# Mutating a nanobody against YbeY

The starting design is a nanobody modelled against the endoribonuclease YbeY from Candidatus Azambacteria. Residues are numbered sequentially along each chain, without an antibody scheme.

Target: MKESVIVDVRNFTRRNAYVPAVKRAIAAALLLCGKKGMYEVSVAIVGNAQMRSLKQEWKGESTVTDVLSFPFSDFQEMKGARTQRVAESLGEIVICAPYAERQAKELGISVKDNMITLAAHGAIHLCGIDHEISEREYEKTLAIQKKVLQIVTKRVNI

Starting nanobody: QVQLQESGGGLVQAGGSLRLSCAASGRIYLIKMVGWFRQAPGKEREFVAAIRFGGFTTYDADSVKGRFAISRDNAKNTVYLQMNSLKPEDTAVYYCAATTGRRVSVKAEEYDYWGQGTQVTVSS

Backbone model:
């Protein structure tokens, strides 16, 4: 897989983050979304309490979810400053590891495979694809996630 | 609840260098960006530089272009400001600040957490 994405992963838990697989999943998802060029994505692996705090801080909700995406944006308040970057920063993906582990058990899949799927899901959202808007975008999201899983696990002959 | 601790300030002759550190603790998973601001006596706080806390993209003010470099230690939750070719005009209290917001800003009011500041004095 040709690397065009710089991925920084911070793990705030004692759980396995599956870092190489997560990085490959994000790179594959961005490529399938048609993102050409050099990009930067941040990943945070968090626990239930940390995810709850994140949602409370930003949405006023004390709930846990499997993945959140935070697209970054630059505003015109950057007047008088300049960007020094090799890659465009797309945003941050937050994955709740204990949620992903429970979800994997419920679905009968490996934790690693579910982490790949959640990382891909987060990356697709950073591409501006919002499956909650339409059935077409939902189907597109699922198709990309399936392809990413196949690519990362080397189960695809294409 | 995020805490920021600056260090590395001091007295230096013009043309010299200093490296400031900003150690983040507490709920650091909330932080999206860390920036440096400075305030000279009788002046408003001025943006100096910022970095994505979970990334490598940096931003710096035109006034410090080519002289200051912001960086991050991935493992230590610490942000650095390397200040080279210092001038008397760089004399100020330097503040580390963090925001949980997604946007980049040069405006101090967009930053939610602040350190106590560290004095940098550049003698001529």

CDR1 rests against the target's Phe12 and the helix running from Gln50 to Trp58. CDR2 lies along target strands, hydrogen-bonding to Glu40, Ser42 and Gln84, while CDR3 and the framework meet the target loop around Met78.

Every structure and binding effect described here is a computed prediction, not a measurement. Each mutant is built on, and compared with, the best design so far, called the reference. All mutations are in the nanobody.

## What does p.Ile28Phe/p.Lys32Asn/p.Phe53Asp/p.Gly55His do?

It greatly underperforms in silico, with no reliable pose. In CDR1, Ile28 lay against target Phe12, and Lys32 formed a salt bridge with target Glu92 that neutral asparagine cannot make. The two CDR2 positions only grazed the target. No single mutation can be blamed.

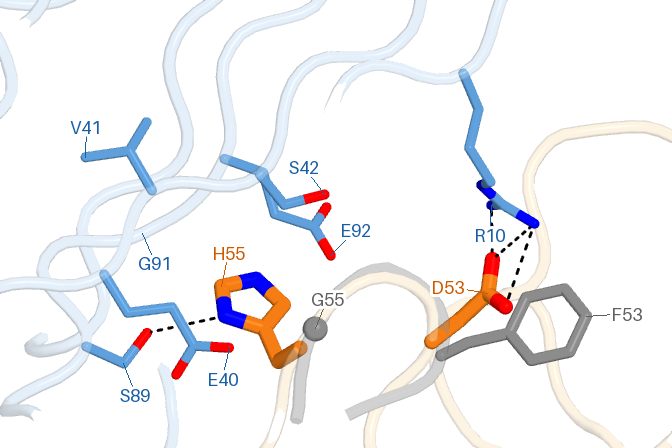
p.Gly55His and p.Phe53Asp near target Arg10, Glu40 and Ser42, with old side chains gray, new ones orange and target residues blue. Throughout, dashed lines are the polar contacts of just the one model drawn; the text follows the consensus of the predictions, so the two can differ.

## How does p.Gly55Ile/p.Val104Leu fare?

Binding is predicted to be much worse, again without a trustworthy pose. Gly55 skimmed target Asp8 and Glu40, and CDR3's Val104 touched target Met78. CDR2 may need glycine's small size or flexibility here.

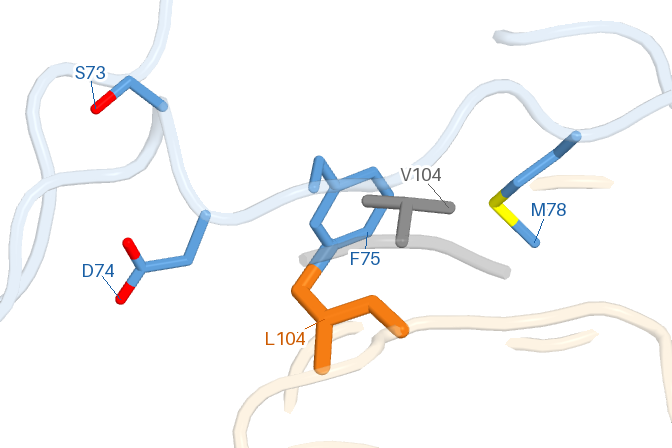
p.Val104Leu beside target Phe75 and Met78.

## What comes of p.Tyr29Leu/p.Phe56Arg?

This mutant is predicted to bind better and becomes the reference. In CDR1, Leu29 keeps tyrosine's contacts with target Phe12, Gln50 and Leu54, trading Ser53 for the nonpolar Val46. In CDR2, Arg56 retains the backbone hydrogen bond to target Glu40 and adds a salt bridge to Asp8. A positive charge plausibly suits this acidic patch, though either mutation could be responsible.

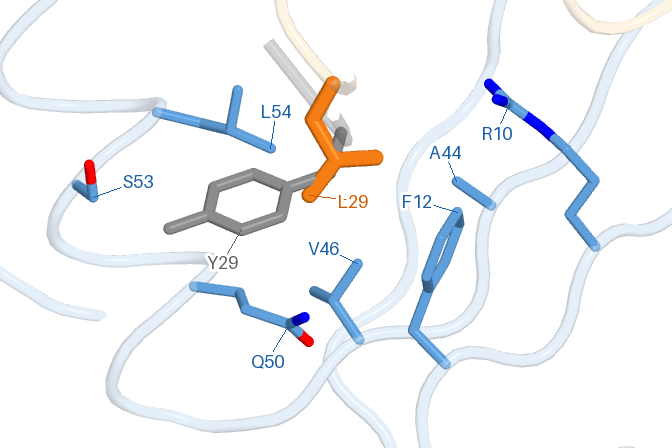
p.Tyr29Leu among target Phe12, Val46, Gln50 and Leu54.

## Where does p.Arg52Leu/p.Thr58Trp/p.Arg102Leu/p.Ser105Tyr rank?

It ranks far worse, and no dependable pose emerges. Arg52 in CDR2 and Arg102 in CDR3 both leaned on target Phe72, while Thr58 and Ser105 had little or no contact. Losing the long, charged side chains may matter, but so may the added bulk.

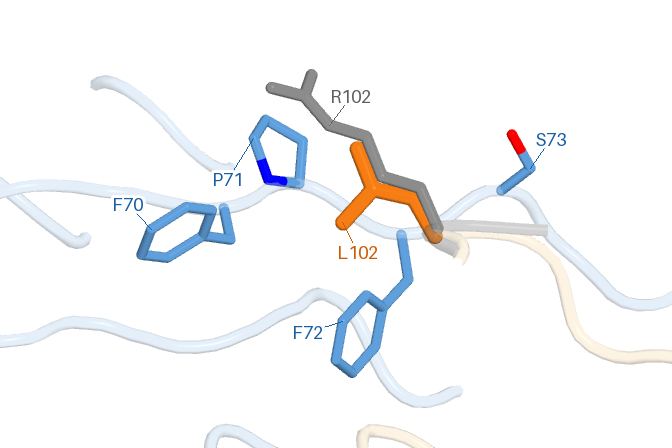
p.Arg102Leu near target Phe72 and Ser73, with the mutant laid onto the reference's pose.

## What is the effect of p.Gly54Ile/p.Val104Pro?

The predicted effect is negative. Ile54 in CDR2 gains packing against target Arg10, Phe12 and Ser42 but lacks glycine's backbone bond to Ser42. Pro104 meets target Phe75 and Met78, where valine now touched Asp74. The pose shifts and CDR1 loses contacts, including Arg27's salt bridge to target Glu57, which may outweigh the gains.

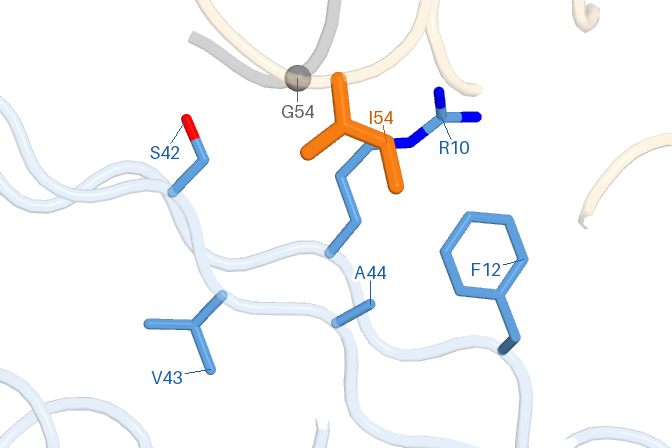
p.Gly54Ile next to target Arg10, Phe12 and Ser42.

## How does p.Gly55Glu/p.Val104Met compare?

By the model, it is far less likely to bind. Met104 reaches target Phe72, Phe75 and Met78, but Glu55, despite hydrogen-bonding to target Ser89, sits near the like-charged Glu40. The pose moves and Gly54 loses its bond to target Ser42. Repulsion may compound a general difficulty in replacing Gly55.

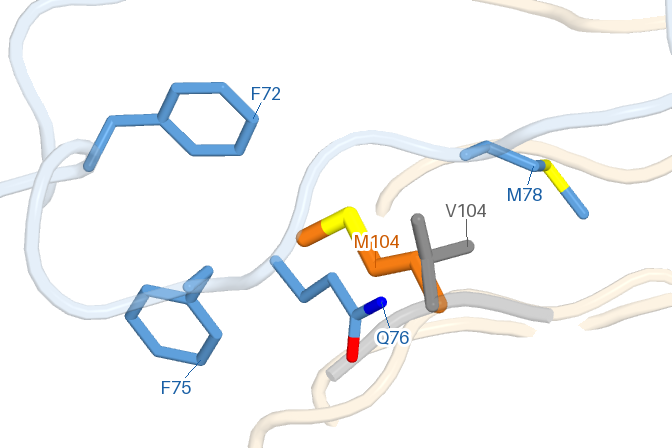
p.Val104Met by target Phe72, Phe75 and Met78, with the reference laid onto the mutant's pose.

## What happens with p.Gly54Ile/p.Arg103Lys?

The mutant underperforms heavily in silico. Ile54 packs as before, this time keeping the bond to target Ser42. In CDR3, Lys103 largely gives up arginine's contact with target Ser73, and Arg102 loses its backbone bond there. Framework Arg72 also approaches the like-charged target Arg10. These changes do not clearly explain so large a drop.

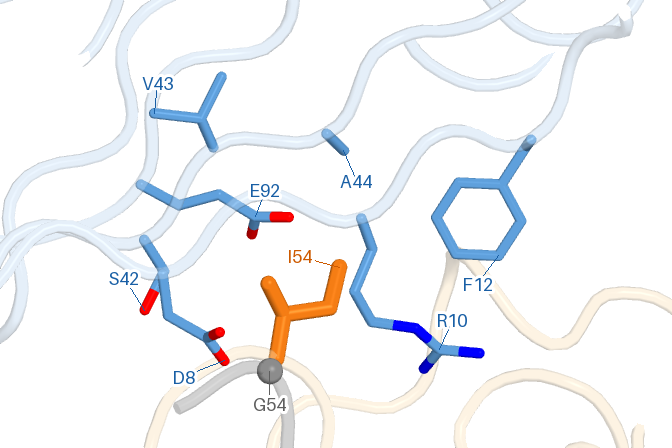
p.Gly54Ile amid target Asp8, Arg10, Phe12 and Ser42.

## What does p.Leu29Phe/p.Phe53Trp/p.Gly54Ile/p.Val104Pro bring?

It outperforms the reference in silico and replaces it. Phe29 swaps target Val46 for Ser53. Trp53 lies against target Arg10 and bonds to it through the backbone, where phenylalanine only brushed it. In a shifted pose, Ile54 contacts target Asp8, Arg10, Phe12, Ser42 and Ala44, Pro104 meets Phe75 and Met78, and nanobody Arg52 pairs with target Glu92.

Ile54 and Pro104 ranked worse as a pair, so Phe29, Trp53 or both make the difference. Tryptophan's broad ring is a natural partner for arginine.

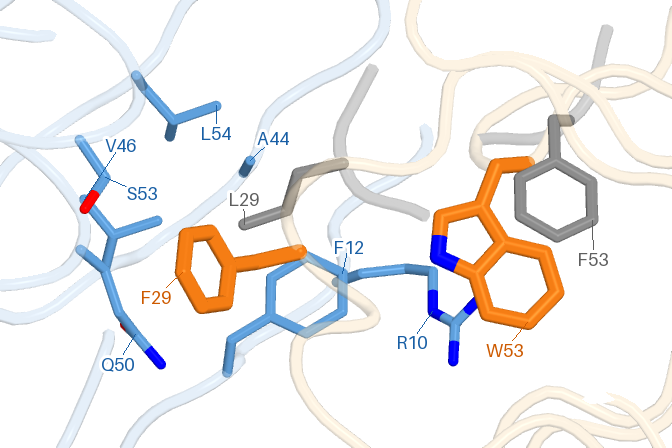
p.Leu29Phe and p.Phe53Trp with target Arg10, Phe12, Gln50 and Leu54.

## How does p.Tyr59Asp/p.Pro104Val perform?

It is predicted to bind worse. Asp59 in CDR2 hydrogen-bonds to target Thr83 and touches Phe75, but abandons Met78. Val104 also leaves that methionine, touching target Phe72 and Phe75. Reduced cover over the hydrophobic Met78 is a plausible cost.

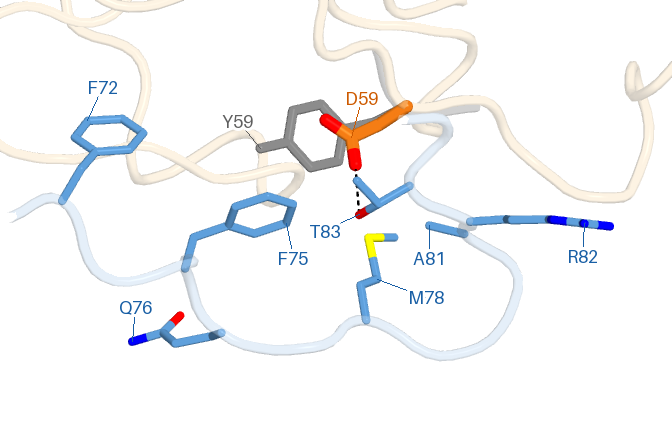
p.Tyr59Asp near target Phe75, Met78 and Thr83.

## What follows from p.Ile54Thr/p.Val106Tyr?

The predicted effect is strongly negative. Thr54 adds a hydrogen bond to target Glu92 but no longer packs against Asp8, Ser42 or Ala44, and Arg52's salt bridge disappears. In CDR3, Tyr106 keeps target Met78 but loses Gly80. The polar gain apparently cannot replace the lost fit.

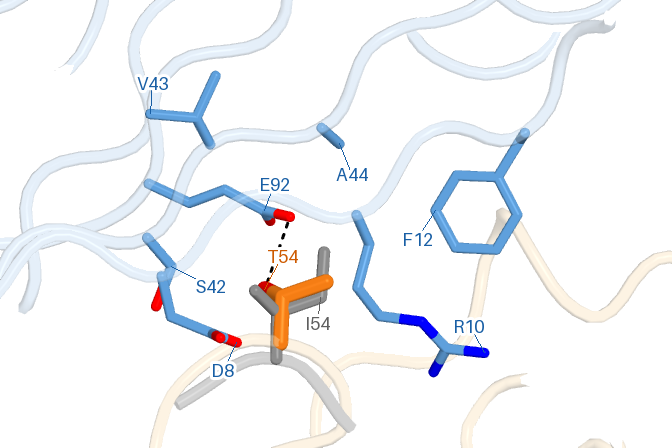
p.Ile54Thr between target Arg10, Phe12, Ser42 and Glu92.

## How does p.Leu30Pro/p.Arg56Val/p.Thr58Leu/p.Gly101Phe rank?

Its ranking is much worse. Val56 gains contact with target Arg85 but forfeits the Asp8 salt bridge, a likely contributor. Leu58 adds packing on target Gln84. Neither Pro30 in CDR1 nor Phe101 in CDR3 makes lasting contact, although both could alter loop shape.

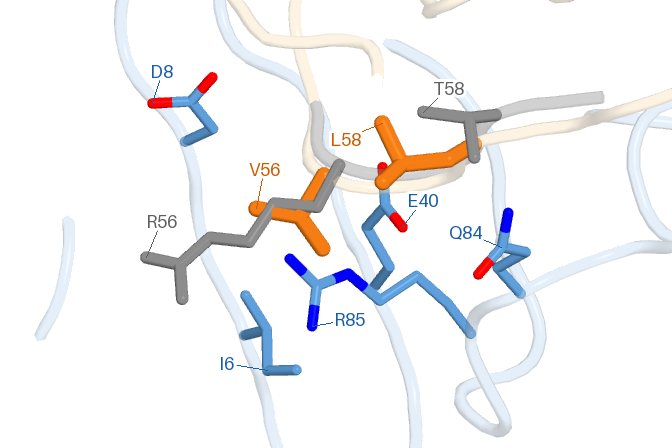
p.Arg56Val and p.Thr58Leu alongside target Asp8, Glu40, Gln84 and Arg85.

## What does p.Trp53Ile/p.Ile54Asn change?

The model finds binding less likely. Ile53 hardly reaches target Arg10, and Asn54 bonds to target Ser42 and Glu92 but sheds all of isoleucine's packing. As with threonine, a polar side chain seems a poor substitute here.

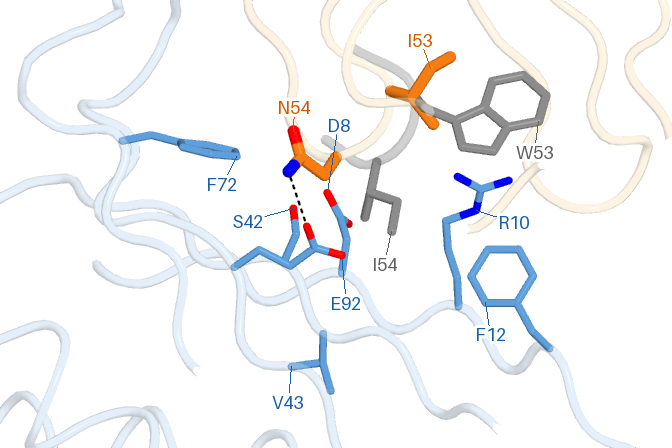
p.Ile54Asn and p.Trp53Ile near target Arg10, Ser42 and Glu92.

## How does p.Phe29His/p.Thr58Leu/p.Ser105Asp/p.Val106Phe turn out?

It underperforms in silico. His29 keeps most of phenylalanine's packing and adds hydrogen bonds to target Gln50 and Ser53, while Leu58 and Asp105 change little locally. Phe106 loses target Gly80, and framework Phe47 leaves target Met78, hinting that the larger residue disturbs the fit against this loop.

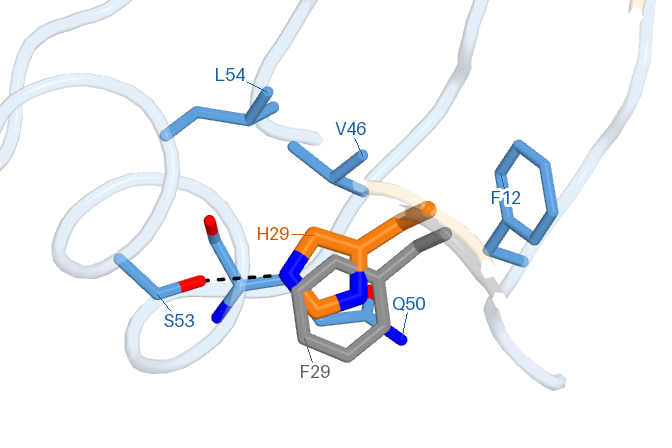
p.Phe29His against target Phe12, Gln50, Ser53 and Leu54.

## What results from p.Phe29Leu/p.Thr58Ile/p.Tyr59Val/p.Arg103Ile?

Predicted binding is far worse. Leu29 returns to target Val46, Ile58 packs against target Gln84, and Ile103 touches target Ser73. Val59 exchanges target Met78 and Thr83 for Phe75, and Phe47 also loses Met78. Uncovering that methionine may again be part of the cost.

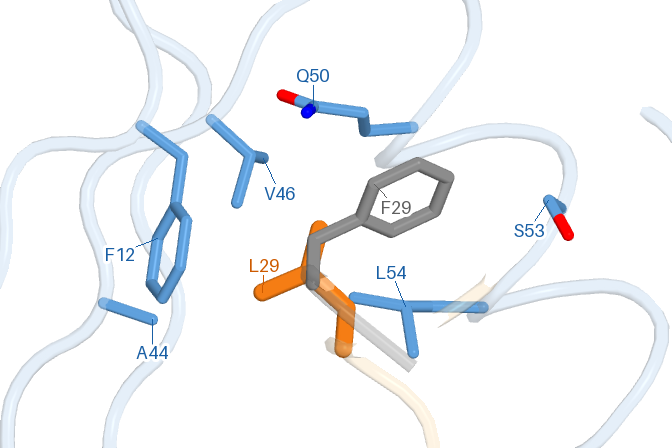
p.Phe29Leu beside target Phe12, Val46 and Leu54.

## How does p.Arg102Phe/p.Arg103Lys do?

The predicted effect is positive, making this the reference. Phe102 gives up a salt bridge with target Asp74 to nestle against Trp58, Phe70, Phe72 and Glu92. Lys103 rests on target Phe75, which arginine only grazed. Aromatic packing probably helps, even as Arg52 loses its salt bridge, but the two mutations are not separated.

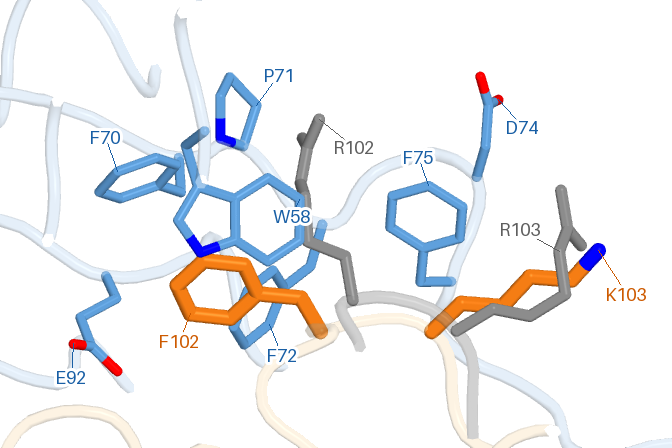
p.Arg102Phe and p.Arg103Lys among target Trp58, Phe70, Phe72 and Phe75.

## Where does p.Ile54Phe/p.Phe102Val land?

This mutant ranks worse. Phe54 reaches target Glu92 but loses Asp8 and Ser42, including the backbone bond, and Phe29 comes off target Phe12. Val102 touches only target Phe72 and Phe75. The ring may be too bulky at 54, and valine too short at 102.

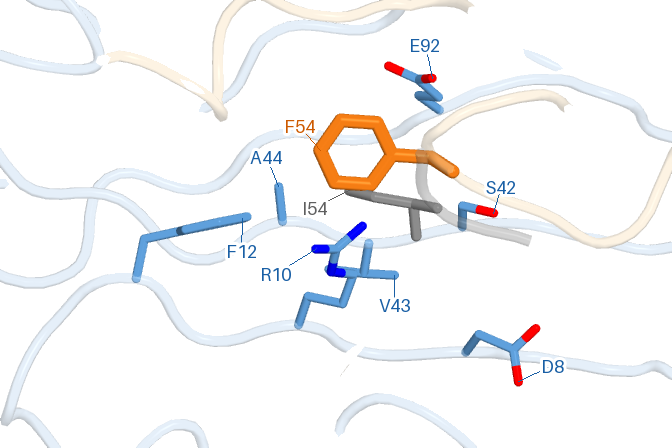
p.Ile54Phe near target Arg10, Phe12, Ala44 and Glu92.

## What does p.Ile54Phe/p.Phe102Thr yield?

It is predicted to bind worse than the reference. Phe54 makes the same contacts as before, and the small, polar Thr102 merely skims target Trp58. The decline could come from either position.

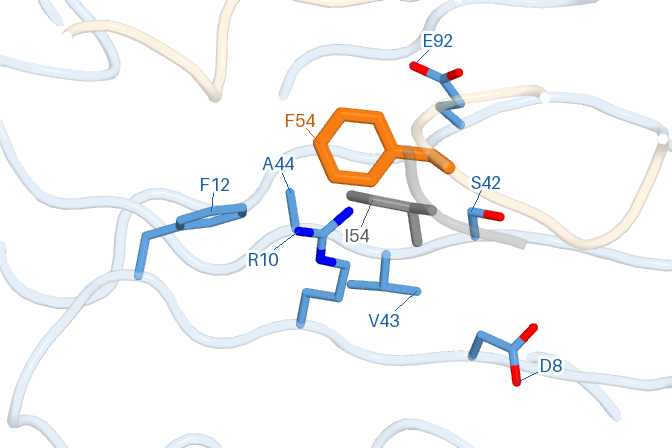
p.Ile54Phe with target Arg10, Phe12, Ser42 and Ala44.

## What this target wants

The best design carries p.Tyr29Phe/p.Phe53Trp/p.Gly54Ile/p.Phe56Arg/p.Arg102Phe/p.Arg103Lys/p.Val104Pro. It ranks far better than the start, with a confidently predicted interface.

Final nanobody: QVQLQESGGGLVQAGGSLRLSCAASGRIFLIKMVGWFRQAPGKEREFVAAIRWIGRTTYDADSVKGRFAISRDNAKNTVYLQMNSLKPEDTAVYYCAATTGFKPSVKAEEYDYWGQGTQVTVSS

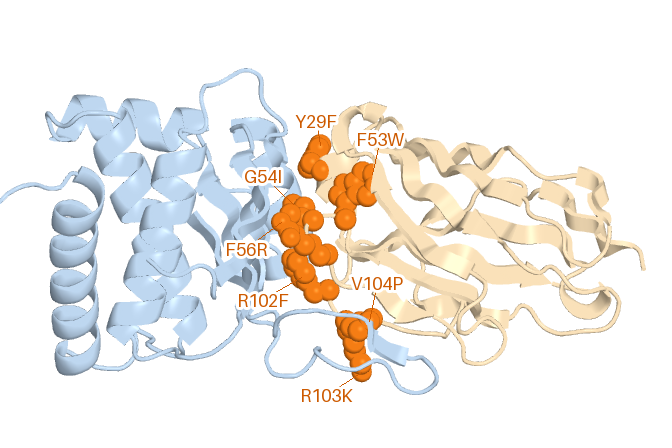
The whole final complex, with the target pale blue, the nanobody pale orange and side chains that differ from the start as orange spheres.

Mutations always came in groups, so preferences at single positions are inferences. In CDR2, the predictions favor a large aromatic at 53 against target Arg10, a branched hydrophobe at 54 beside target Phe12 and Ala44, and a positive charge at 56 for target Asp8. Context matters: Ile54 enters an improved design only alongside Phe29, Trp53 and Pro104.

Elsewhere they favor phenylalanine at 29 between target Phe12 and the helix, and at 102 against target Trp58, Phe70 and Phe72. Lys32 pairs with target Glu92, Lys103 lies on Phe75, and Phe47, Tyr59, Pro104 and Val106 cover target Met78.

The predictions argue against replacing Gly55 or Thr58, putting polar or aromatic residues at 54, shrinking 59 or 102, and enlarging 106. Extra hydrogen bonds repeatedly fail to offset lost packing.